Design review: a nanobody against a Longimicrobium inhibitor I9 domain-containing protein

Target sequence, which may be one domain of the full protein: MADPGTPSYIVVFVDGTAPDAVVDALAAEHGFTPKHVFRNALQGFAAELAPEALDAVRRHPAVKYVEHDAPARVMGE

Starting nanobody (VHH), 115 residues: QVQLQESGGGLVQAGGSLRLSCAVSGITISLYIMYWYRQAPGKQRELVAIILRRGDTDYADSAKGRFTISRDNTKNTVYLQMDNLKPEDTAVYYCNASNRLGDYWGQGTQVTVSS

This is the structural model for those sequences.
């Protein structure tokens, strides 16, 4: 069966968060690879997140909010 | 039909400034995450600047302090102000709009910075 892509999200951390440490921990625990890490005016990351990872990210106390980035890419298009 | 049309590129000497525009039709930019990317020949496309739906912005390290992303929702247009330009900023610059429903790209505008 075709394996559809996973949607991309932007995860914004609360002010003062050390983004690398939080991203590394979440990525290791939930098995995703960040596409971008935001370290300058915004602290956060962009990644494709499966539903379980997204749920964990939304519950994390460092997470201020999540925006839906790109739709899942359909395999073979 | 969704269209993103970049303009404002060109040839400029190092230390100069350019303002890129991305005129958008077919979608409302306030409902999208808006990006500027760039790609130099033989290199991977890289993120330059992002503006989120709520208006929060961020920049690549190479652009921080020199480039400013902004938007005008009444004109449905996104901008990239580029100051203190360097030869390494030479690239095709692309505008991108992304959200749950879509992922749209412009065709790019060439920026060339001579020393």
């Amino acid at each position: 069966m075709a394996d559809p892509g996973t949607p991309s999200y932007i995860v914004v951390f609360v002010d003062g968060t050390a983004p690398d440490a939080v991203v590394d921990a979440l990525a290791a625990e939930h098995g995703f690879t960040p596409k971008h890490v935001f370290r300058n005016a915004l602290q956060g990351f962009a990644a494709e997140l499966a539903p379980e990872a997204l749920d964990a990210v939304r519950r994390h106390p460092a997470v201020k909010y999540v925006e839906h980035d790109a739709p899942a890419r359909v395999m073979g298009e | 039909q969704v269209q993103l049309q970049e303009s404002g590129g060109g040839l400029v000497q190092a230390g100069g400034s350019l303002r890129l525009s991305c005129a958008v039709s077919g979608i409302t930019i306030s409902l999208y995450i808006m990006y500027w990317y760039r790609q130099a020949p033989g290199k991977q496309r890289e993120l330059v600047a992002i503006i989120l739906r709520r208006g929060d912005t961020d920049y690549a390290d190479s652009a921080k302090g020199r480039f400013t992303i902004s938007r005008d929702n009444t004109k449905n247009t996104v901008y990239l102000q580029m100051d203190n330009l360097k030869p390494e900023d030479t690239a095709v610059y692309y505008c991108n709009a992304s959200n749950r429903l879509g992922d749209y790209w412009g065709q790019g505008t060439q920026v060339t910075v001579s020393s």

The site on this inhibitor I9 domain-containing protein combines strand residues, including I10, H36, F38, Y65 and E67 through A70, with a loop running from R39 to L42. In the starting binder, CDR2 covers target I10, F38, L42, Y65 and E67 and hydrogen-bonds to the loop. CDR1 and CDR3 converge on target D69, while the framework reaches target H36 and N40.

All structures here are computed, and the effects on binding are estimates that no experiment has tested. Residues are numbered sequentially along each chain, without an antibody numbering scheme. Every change is in the binder, and each candidate is built from and compared with the parent sequence, meaning the best design so far.

Candidate 1. D58H is predicted to be a large setback. In the parent, D58 of CDR2 lies against target F38, N40 and L42 and hydrogen-bonds to the backbone of N40, A41 and L42. With histidine there, the complex cannot be modeled reliably. A carboxylate is well suited to gathering backbone NH groups in a loop, and a bulkier, mostly neutral ring probably cannot do the same. D58 stays.

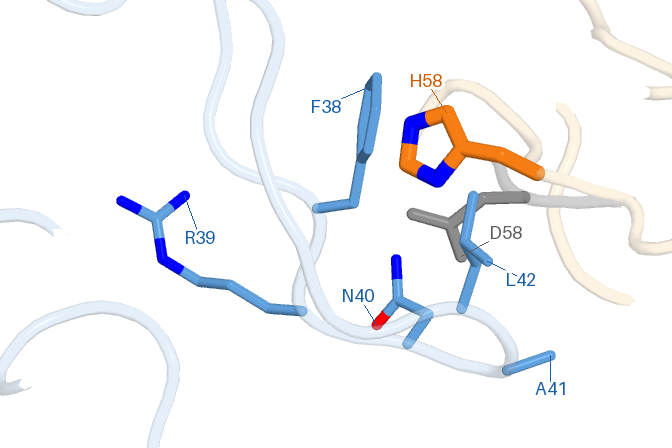
D58H beside target F38 and R39 through L42, with the old side chain in gray, the new one in orange and target residues in blue. Throughout, dashed lines are the polar contacts of just the one model drawn; the description keeps to bonds found in a majority of the models.

Candidate 2. The pair I33L/R100K underperforms the parent sequence in the prediction. In CDR1, L33 keeps the isoleucine's contact with target D69 and also reaches target I10. In CDR3, K100 rests against target H68 as the arginine does. Both changes are conservative and neither residue loses a partner, so the contacts do not explain the decline or show which is responsible. Neither is kept.

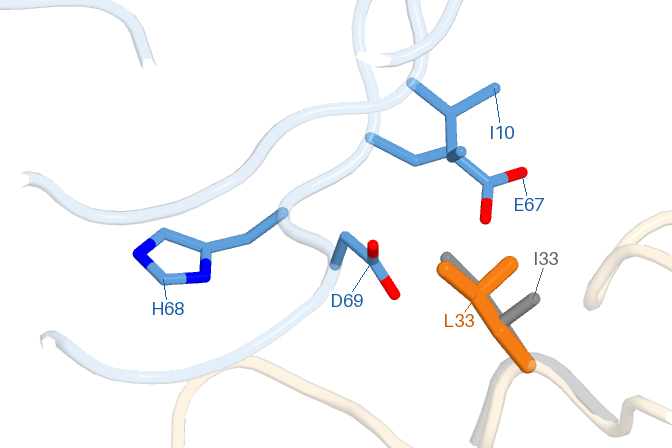
I33L with target I10, E67, H68 and D69.

Candidate 3. Under L52Q, predicted binding is much worse. L52 of CDR2 sits among target I10, L42 and Y65, a patch of aliphatic and aromatic side chains, and the glutamine variant has no dependable placement on the target. The likely reason is that an amide gives up water to enter this patch and finds little hydrogen bonding in return. The parent keeps its leucine.

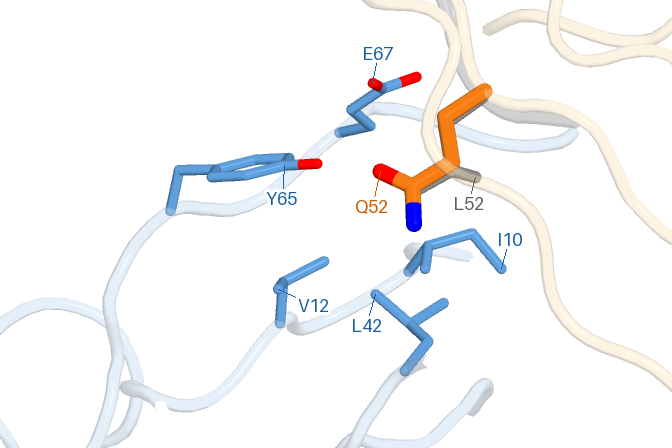
L52Q, laid onto the parent's pose, with target I10, V12, L42, Y65 and E67.

Candidate 4. For G102L, the computed consequence for complex formation is a large loss. G102 in CDR3 only grazes target P71, yet the leucine variant yields no trustworthy complex. So faint a contact does not account for the result. Glycine may allow a backbone turn that CDR3 needs, or there may be no room for a side chain. G102 is retained.

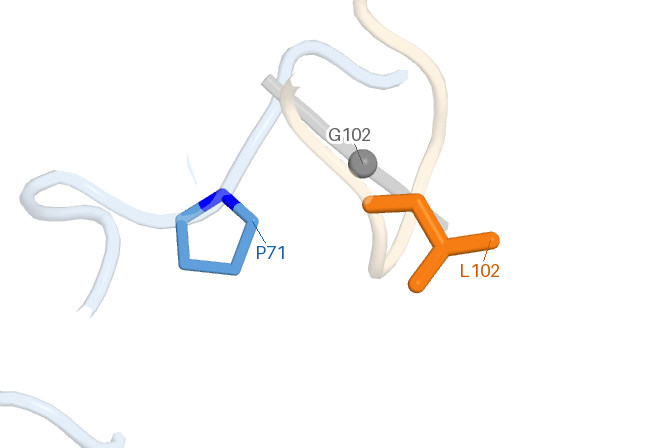
G102L next to target P71.

Candidate 5. The verdict on D58E/R100E is beneficial, as modeled. E58 preserves the aspartate's contacts with target F38, N40 and L42, and its backbone hydrogen bonds now span target R39 through L42. The extra methylene plausibly lets the carboxylate sit deeper in the loop. E100 still lies against target H68, and the charge reversal may suit a stretch flanked by the acidic E67 and D69.

Elsewhere, the backbone of binder R54 gains a hydrogen bond to target E67. Binder L52 loses touch with target L42, and binder S98 and N99 lose their bonds to the backbone of target D69. The gain cannot be assigned to either change alone, and both enter the parent sequence.

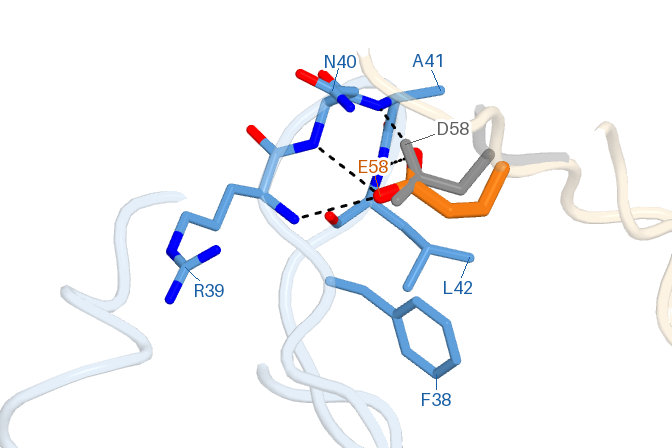
D58E with target F38, R39, N40, A41 and L42.

Candidate 6. I33M/R53Q amounts to a large predicted setback. M33 adds target I10 to the existing contact with D69. In the current parent, R53 of CDR2 forms a salt bridge with target E67 and a hydrogen bond to the backbone of target H68. Q53 loses both, although it still touches E67 and bonds to it through its own backbone. The missing charge pair is a plausible cause, but the methionine may share the blame. Both changes are dropped.

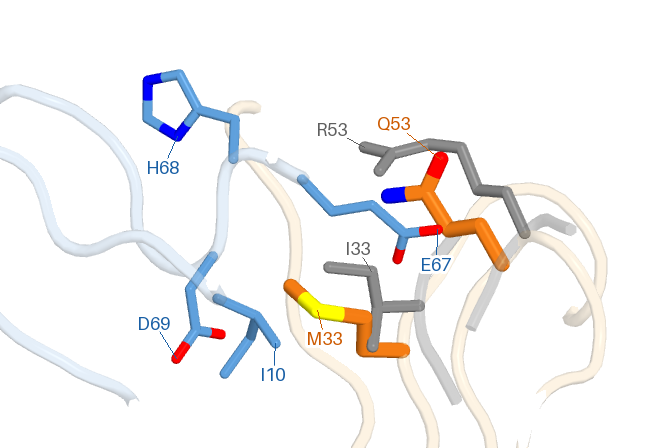
I33M/R53Q with target I10, E67, H68 and D69.

Candidate 7. R54K/Y59R roughly matches the parent sequence in predicted binding. Like the arginine, K54 lies along target Y65 and bonds through its backbone to target E67. R59 keeps the backbone hydrogen bond to target N40 but gives up the tyrosine's contact with target A41. These CDR2 positions may tolerate the changes because their hydrogen bonds come from the main chain. The parent is unchanged.

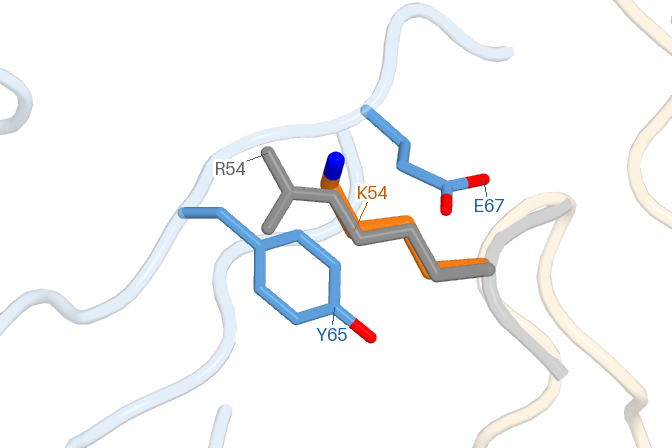
R54K with target Y65 and E67.

Candidate 8. With E100L, binding to the target is expected to be worse. Leucine meets target H68 just as glutamate does, so the contacts offer no explanation. One possibility is that this position favors a polar side chain, perhaps an acid beside the histidine. The result supports glutamate over leucine, without showing how much R100E contributes to the gain in candidate 5. E100 stays.

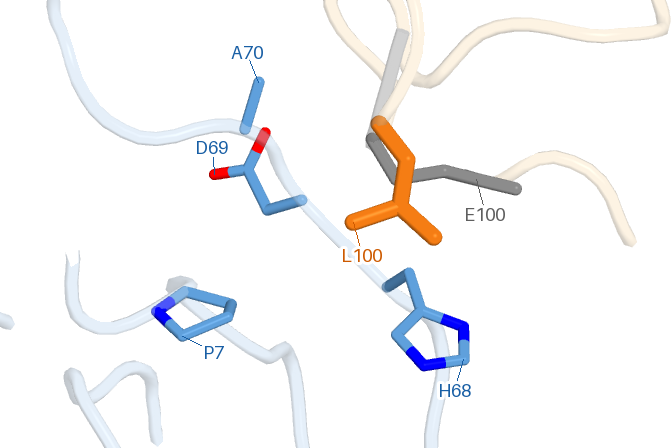
E100L with target P7, H68, D69 and A70.

Candidate 9. The modeled effect of D103V on complex formation is a gain. D103 in CDR3 only skims target A70, while valine lightly touches both A70 and P71. A small nonpolar group probably suits these neighbors better than a carboxylate does. The bonding nearby also changes: binder S98 and N99 regain their hydrogen bonds to the backbone of target D69, while S98 gives up those to the D69 side chain and the A70 backbone. The benefit may therefore come partly from how CDR3 settles. V103 joins the parent sequence.

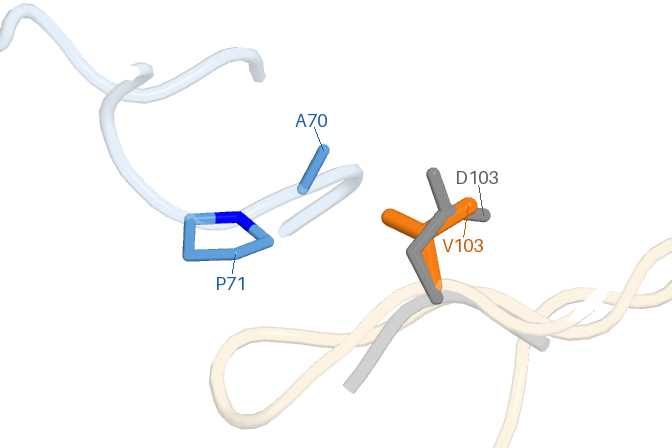
D103V beside target A70 and P71.

Candidate 10. The L52E variant is predicted to be strongly detrimental. The parent's L52 contacts target I10 and Y65, and glutamate in its place leaves no credible model of the complex. Burying a charge on this patch, close to target E67, is likely to be costly. Together with L52Q, the result suggests that the position needs a hydrophobic side chain. L52 remains.

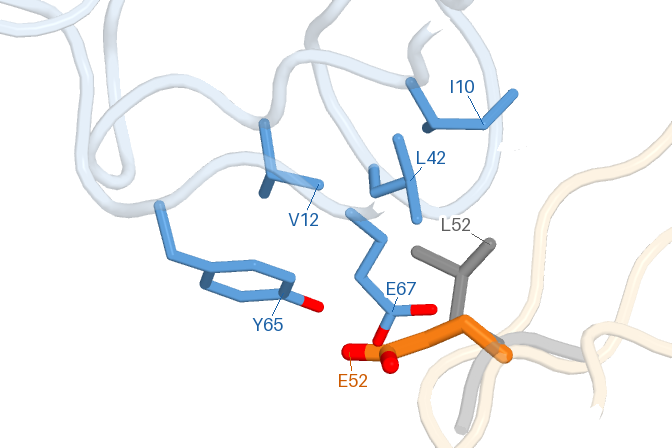
L52E, laid onto the parent's pose, with target I10, V12, L42, Y65 and E67.

Candidate 11. In the prediction, N99L is a setback. N99 of CDR3 pairs backbone to backbone with target D69. L99 contacts target K35 and D69, and its backbone still bonds to D69, but the binder shifts on the target. Binder Y35 gains contact with target D69 and binder L52 with target E67, while binder S98 loses its bond to the D69 backbone and binder E100 leaves target H68. The added contacts apparently do not make up for displacing CDR3, and the change is dropped.

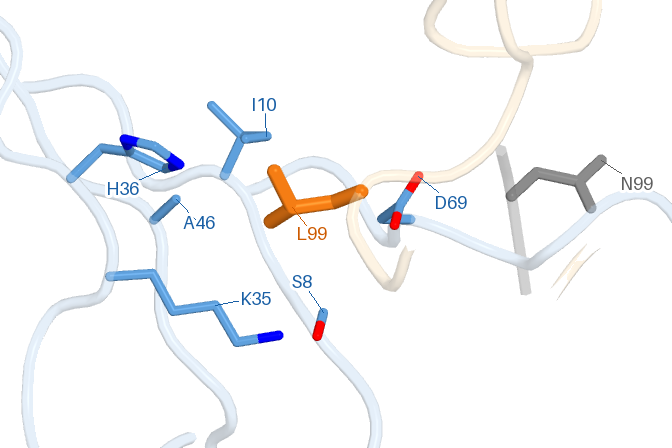
N99L, with the parent laid onto the new pose, near target S8, I10, K35, H36, A46 and D69.

Candidate 12. Y35F/L52P falls far short of the parent sequence in modeled binding. No reliable bound arrangement emerges. Phenylalanine lacks the hydroxyl through which Y35 of CDR1 hydrogen-bonds to target D69. Proline removes the leucine's reach toward target I10 and Y65 and constrains the CDR2 backbone. Given the other results at position 52, proline could be enough to cause the decline, so the value of the Y35 hydroxyl remains unresolved. Neither change is kept.

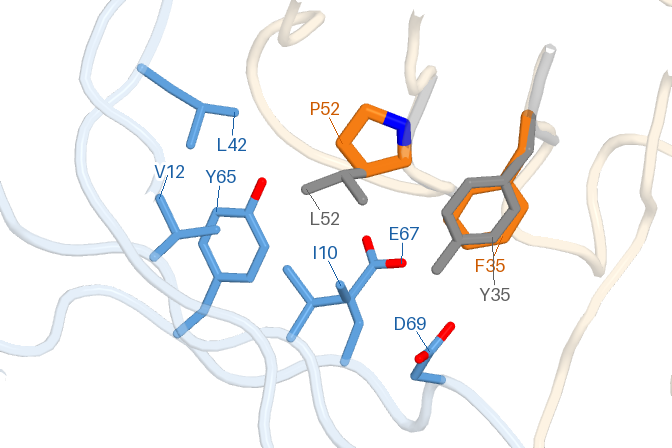
Y35F/L52P, laid onto the parent's pose, with target I10, V12, L42, Y65, E67 and D69.

Candidate 13. Under E58F/Y59N, the computed binding is worse. F58 spreads over target V12, F38, L42, Q43 and G44 but makes none of the glutamate's hydrogen bonds to the loop. N59 loses the backbone bond to target N40 and only brushes N40 and A41. Binder D61 gains a salt bridge with target R39, and binder L52 and D56 pick up target E67 and L42, respectively, but binder S98 and N99 lose their bonds to the target D69 backbone. Broader contact seems a poor exchange for these hydrogen bonds, although the two changes cannot be separated. The parent stands.

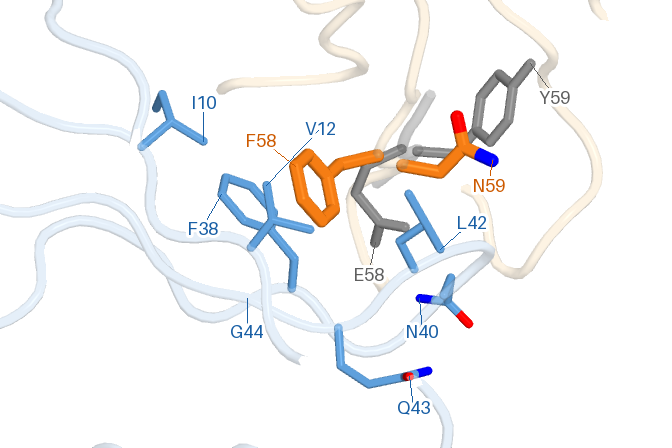
E58F/Y59N with target I10, V12, F38, N40, L42, Q43 and G44.

Candidate 14. For E58S/E100L, the expected consequence is a loss of binding strength. Serine still touches target F38 and L42, but of the bonds to the loop backbone it keeps only the one to N40. L100 remains against target H68. Binder Y37 gains a hydrogen bond to target H36, binder T57 pairs with the backbone of target L42, and binder L52 touches L42 again, while binder R54 loses its bond to target E67. Because E100L is unfavorable by itself, this candidate does not establish a cost for the serine. Both glutamates stay.

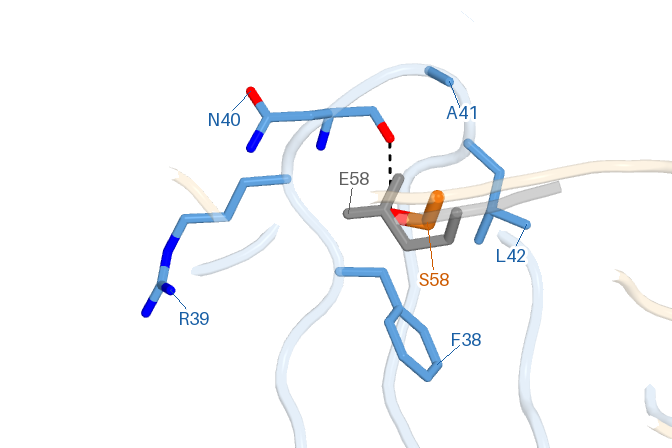
E58S with target F38, R39, N40, A41 and L42.

Candidate 15. I50L is judged beneficial in the model. Both side chains at this CDR2 position rest against target F38, and binder L52 now also contacts target E67. Leucine branches farther from the backbone than isoleucine, which may fit the aromatic ring better or let CDR2 settle closer. The contacts alone do little to explain the gain. L50 is carried into the parent sequence.

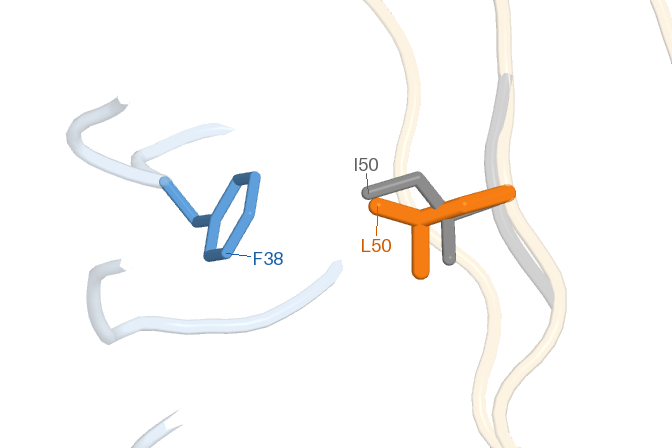
I50L against target F38.

Candidate 16. L101R comes out as a neutral change in the prediction. Leucine and arginine at this CDR3 position each make only glancing contact with target P71. Tolerance of such different chemistry suggests that the side chain points largely toward solvent. The parent keeps L101.

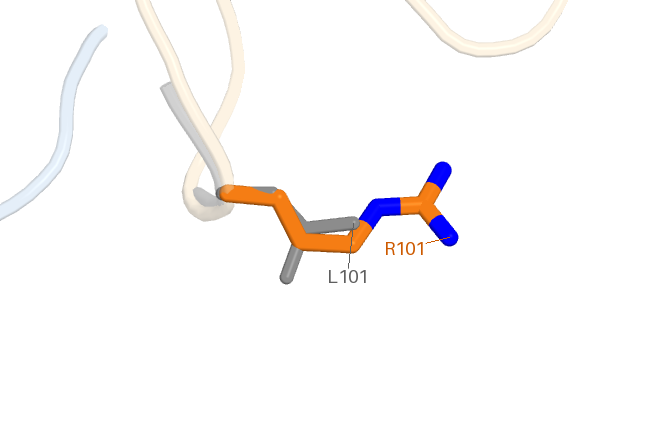
L101R, with no target residue close enough to be drawn.

Candidate 17. R53N is predicted to underperform the parent sequence. Asparagine preserves the backbone hydrogen bond to target E67 but loses the arginine's salt bridge and close contact with that residue. Binder R54 forms a salt bridge with E67 instead, which evidently does not compensate. This single change agrees with the candidate containing R53Q and suggests that a long, positive side chain is useful at position 53 itself. R53 stays.

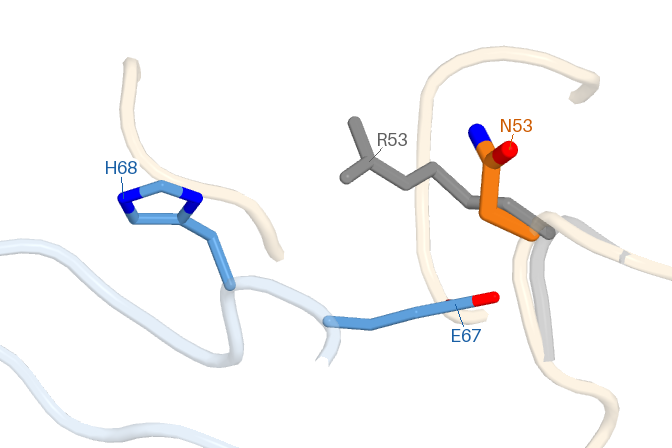
R53N with target E67 and H68.

The best design overall is candidate 15, which carries I50L/D58E/R100E/V103 in place of the original residues, the valine coming from D103V. Its interface is modeled with confidence, and it is predicted to bind far better than the starting nanobody.

Final sequence: QVQLQESGGGLVQAGGSLRLSCAVSGITISLYIMYWYRQAPGKQRELVALILRRGDTEYADSAKGRFTISRDNTKNTVYLQMDNLKPEDTAVYYCNASNELGVYWGQGTQVTVSS

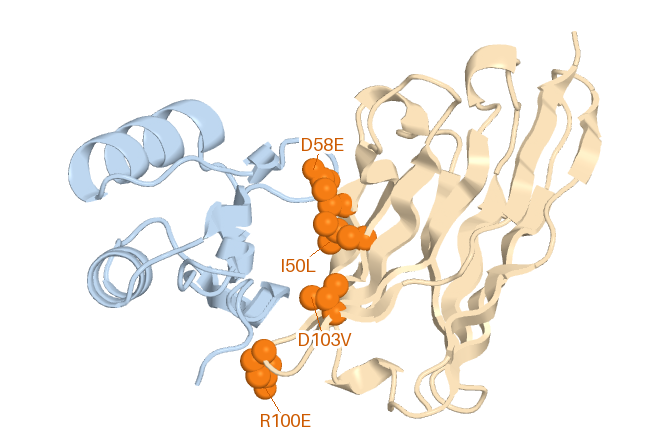
The whole final complex, with the target in pale blue, the binder in pale orange and the side chains that differ from the start as orange spheres.

For this target, the predictions favor an interface carried mainly by CDR2. Binder position 58 does best with a carboxylate facing the backbone of target R39 through L42, with glutamate in the best design. Position 52 calls for leucine against target I10 and Y65, position 50 prefers leucine to isoleucine against target F38, and position 53 favors arginine paired with target E67.

In CDR3, the predictions favor keeping S98 and N99 bonded to the backbone of target D69, glutamate at 100 beside target H68, glycine at 102, and valine at 103 near target A70. Binder Y35 also bonds to target D69, though its contribution is never isolated. Binder positions 54, 59 and 101 appear to accept the basic residues tried there.

The predictions argue against glutamine, glutamate and probably proline at binder position 52, rings at 58, neutral amides at 53, and leucine at 99, 100 or 102. Added hydrophobic contact is not enough in itself: the candidates that reach target I10 with a new side chain at 33, or trade away hydrogen bonds to the target's backbone for a wider footprint, are all predicted to bind less well.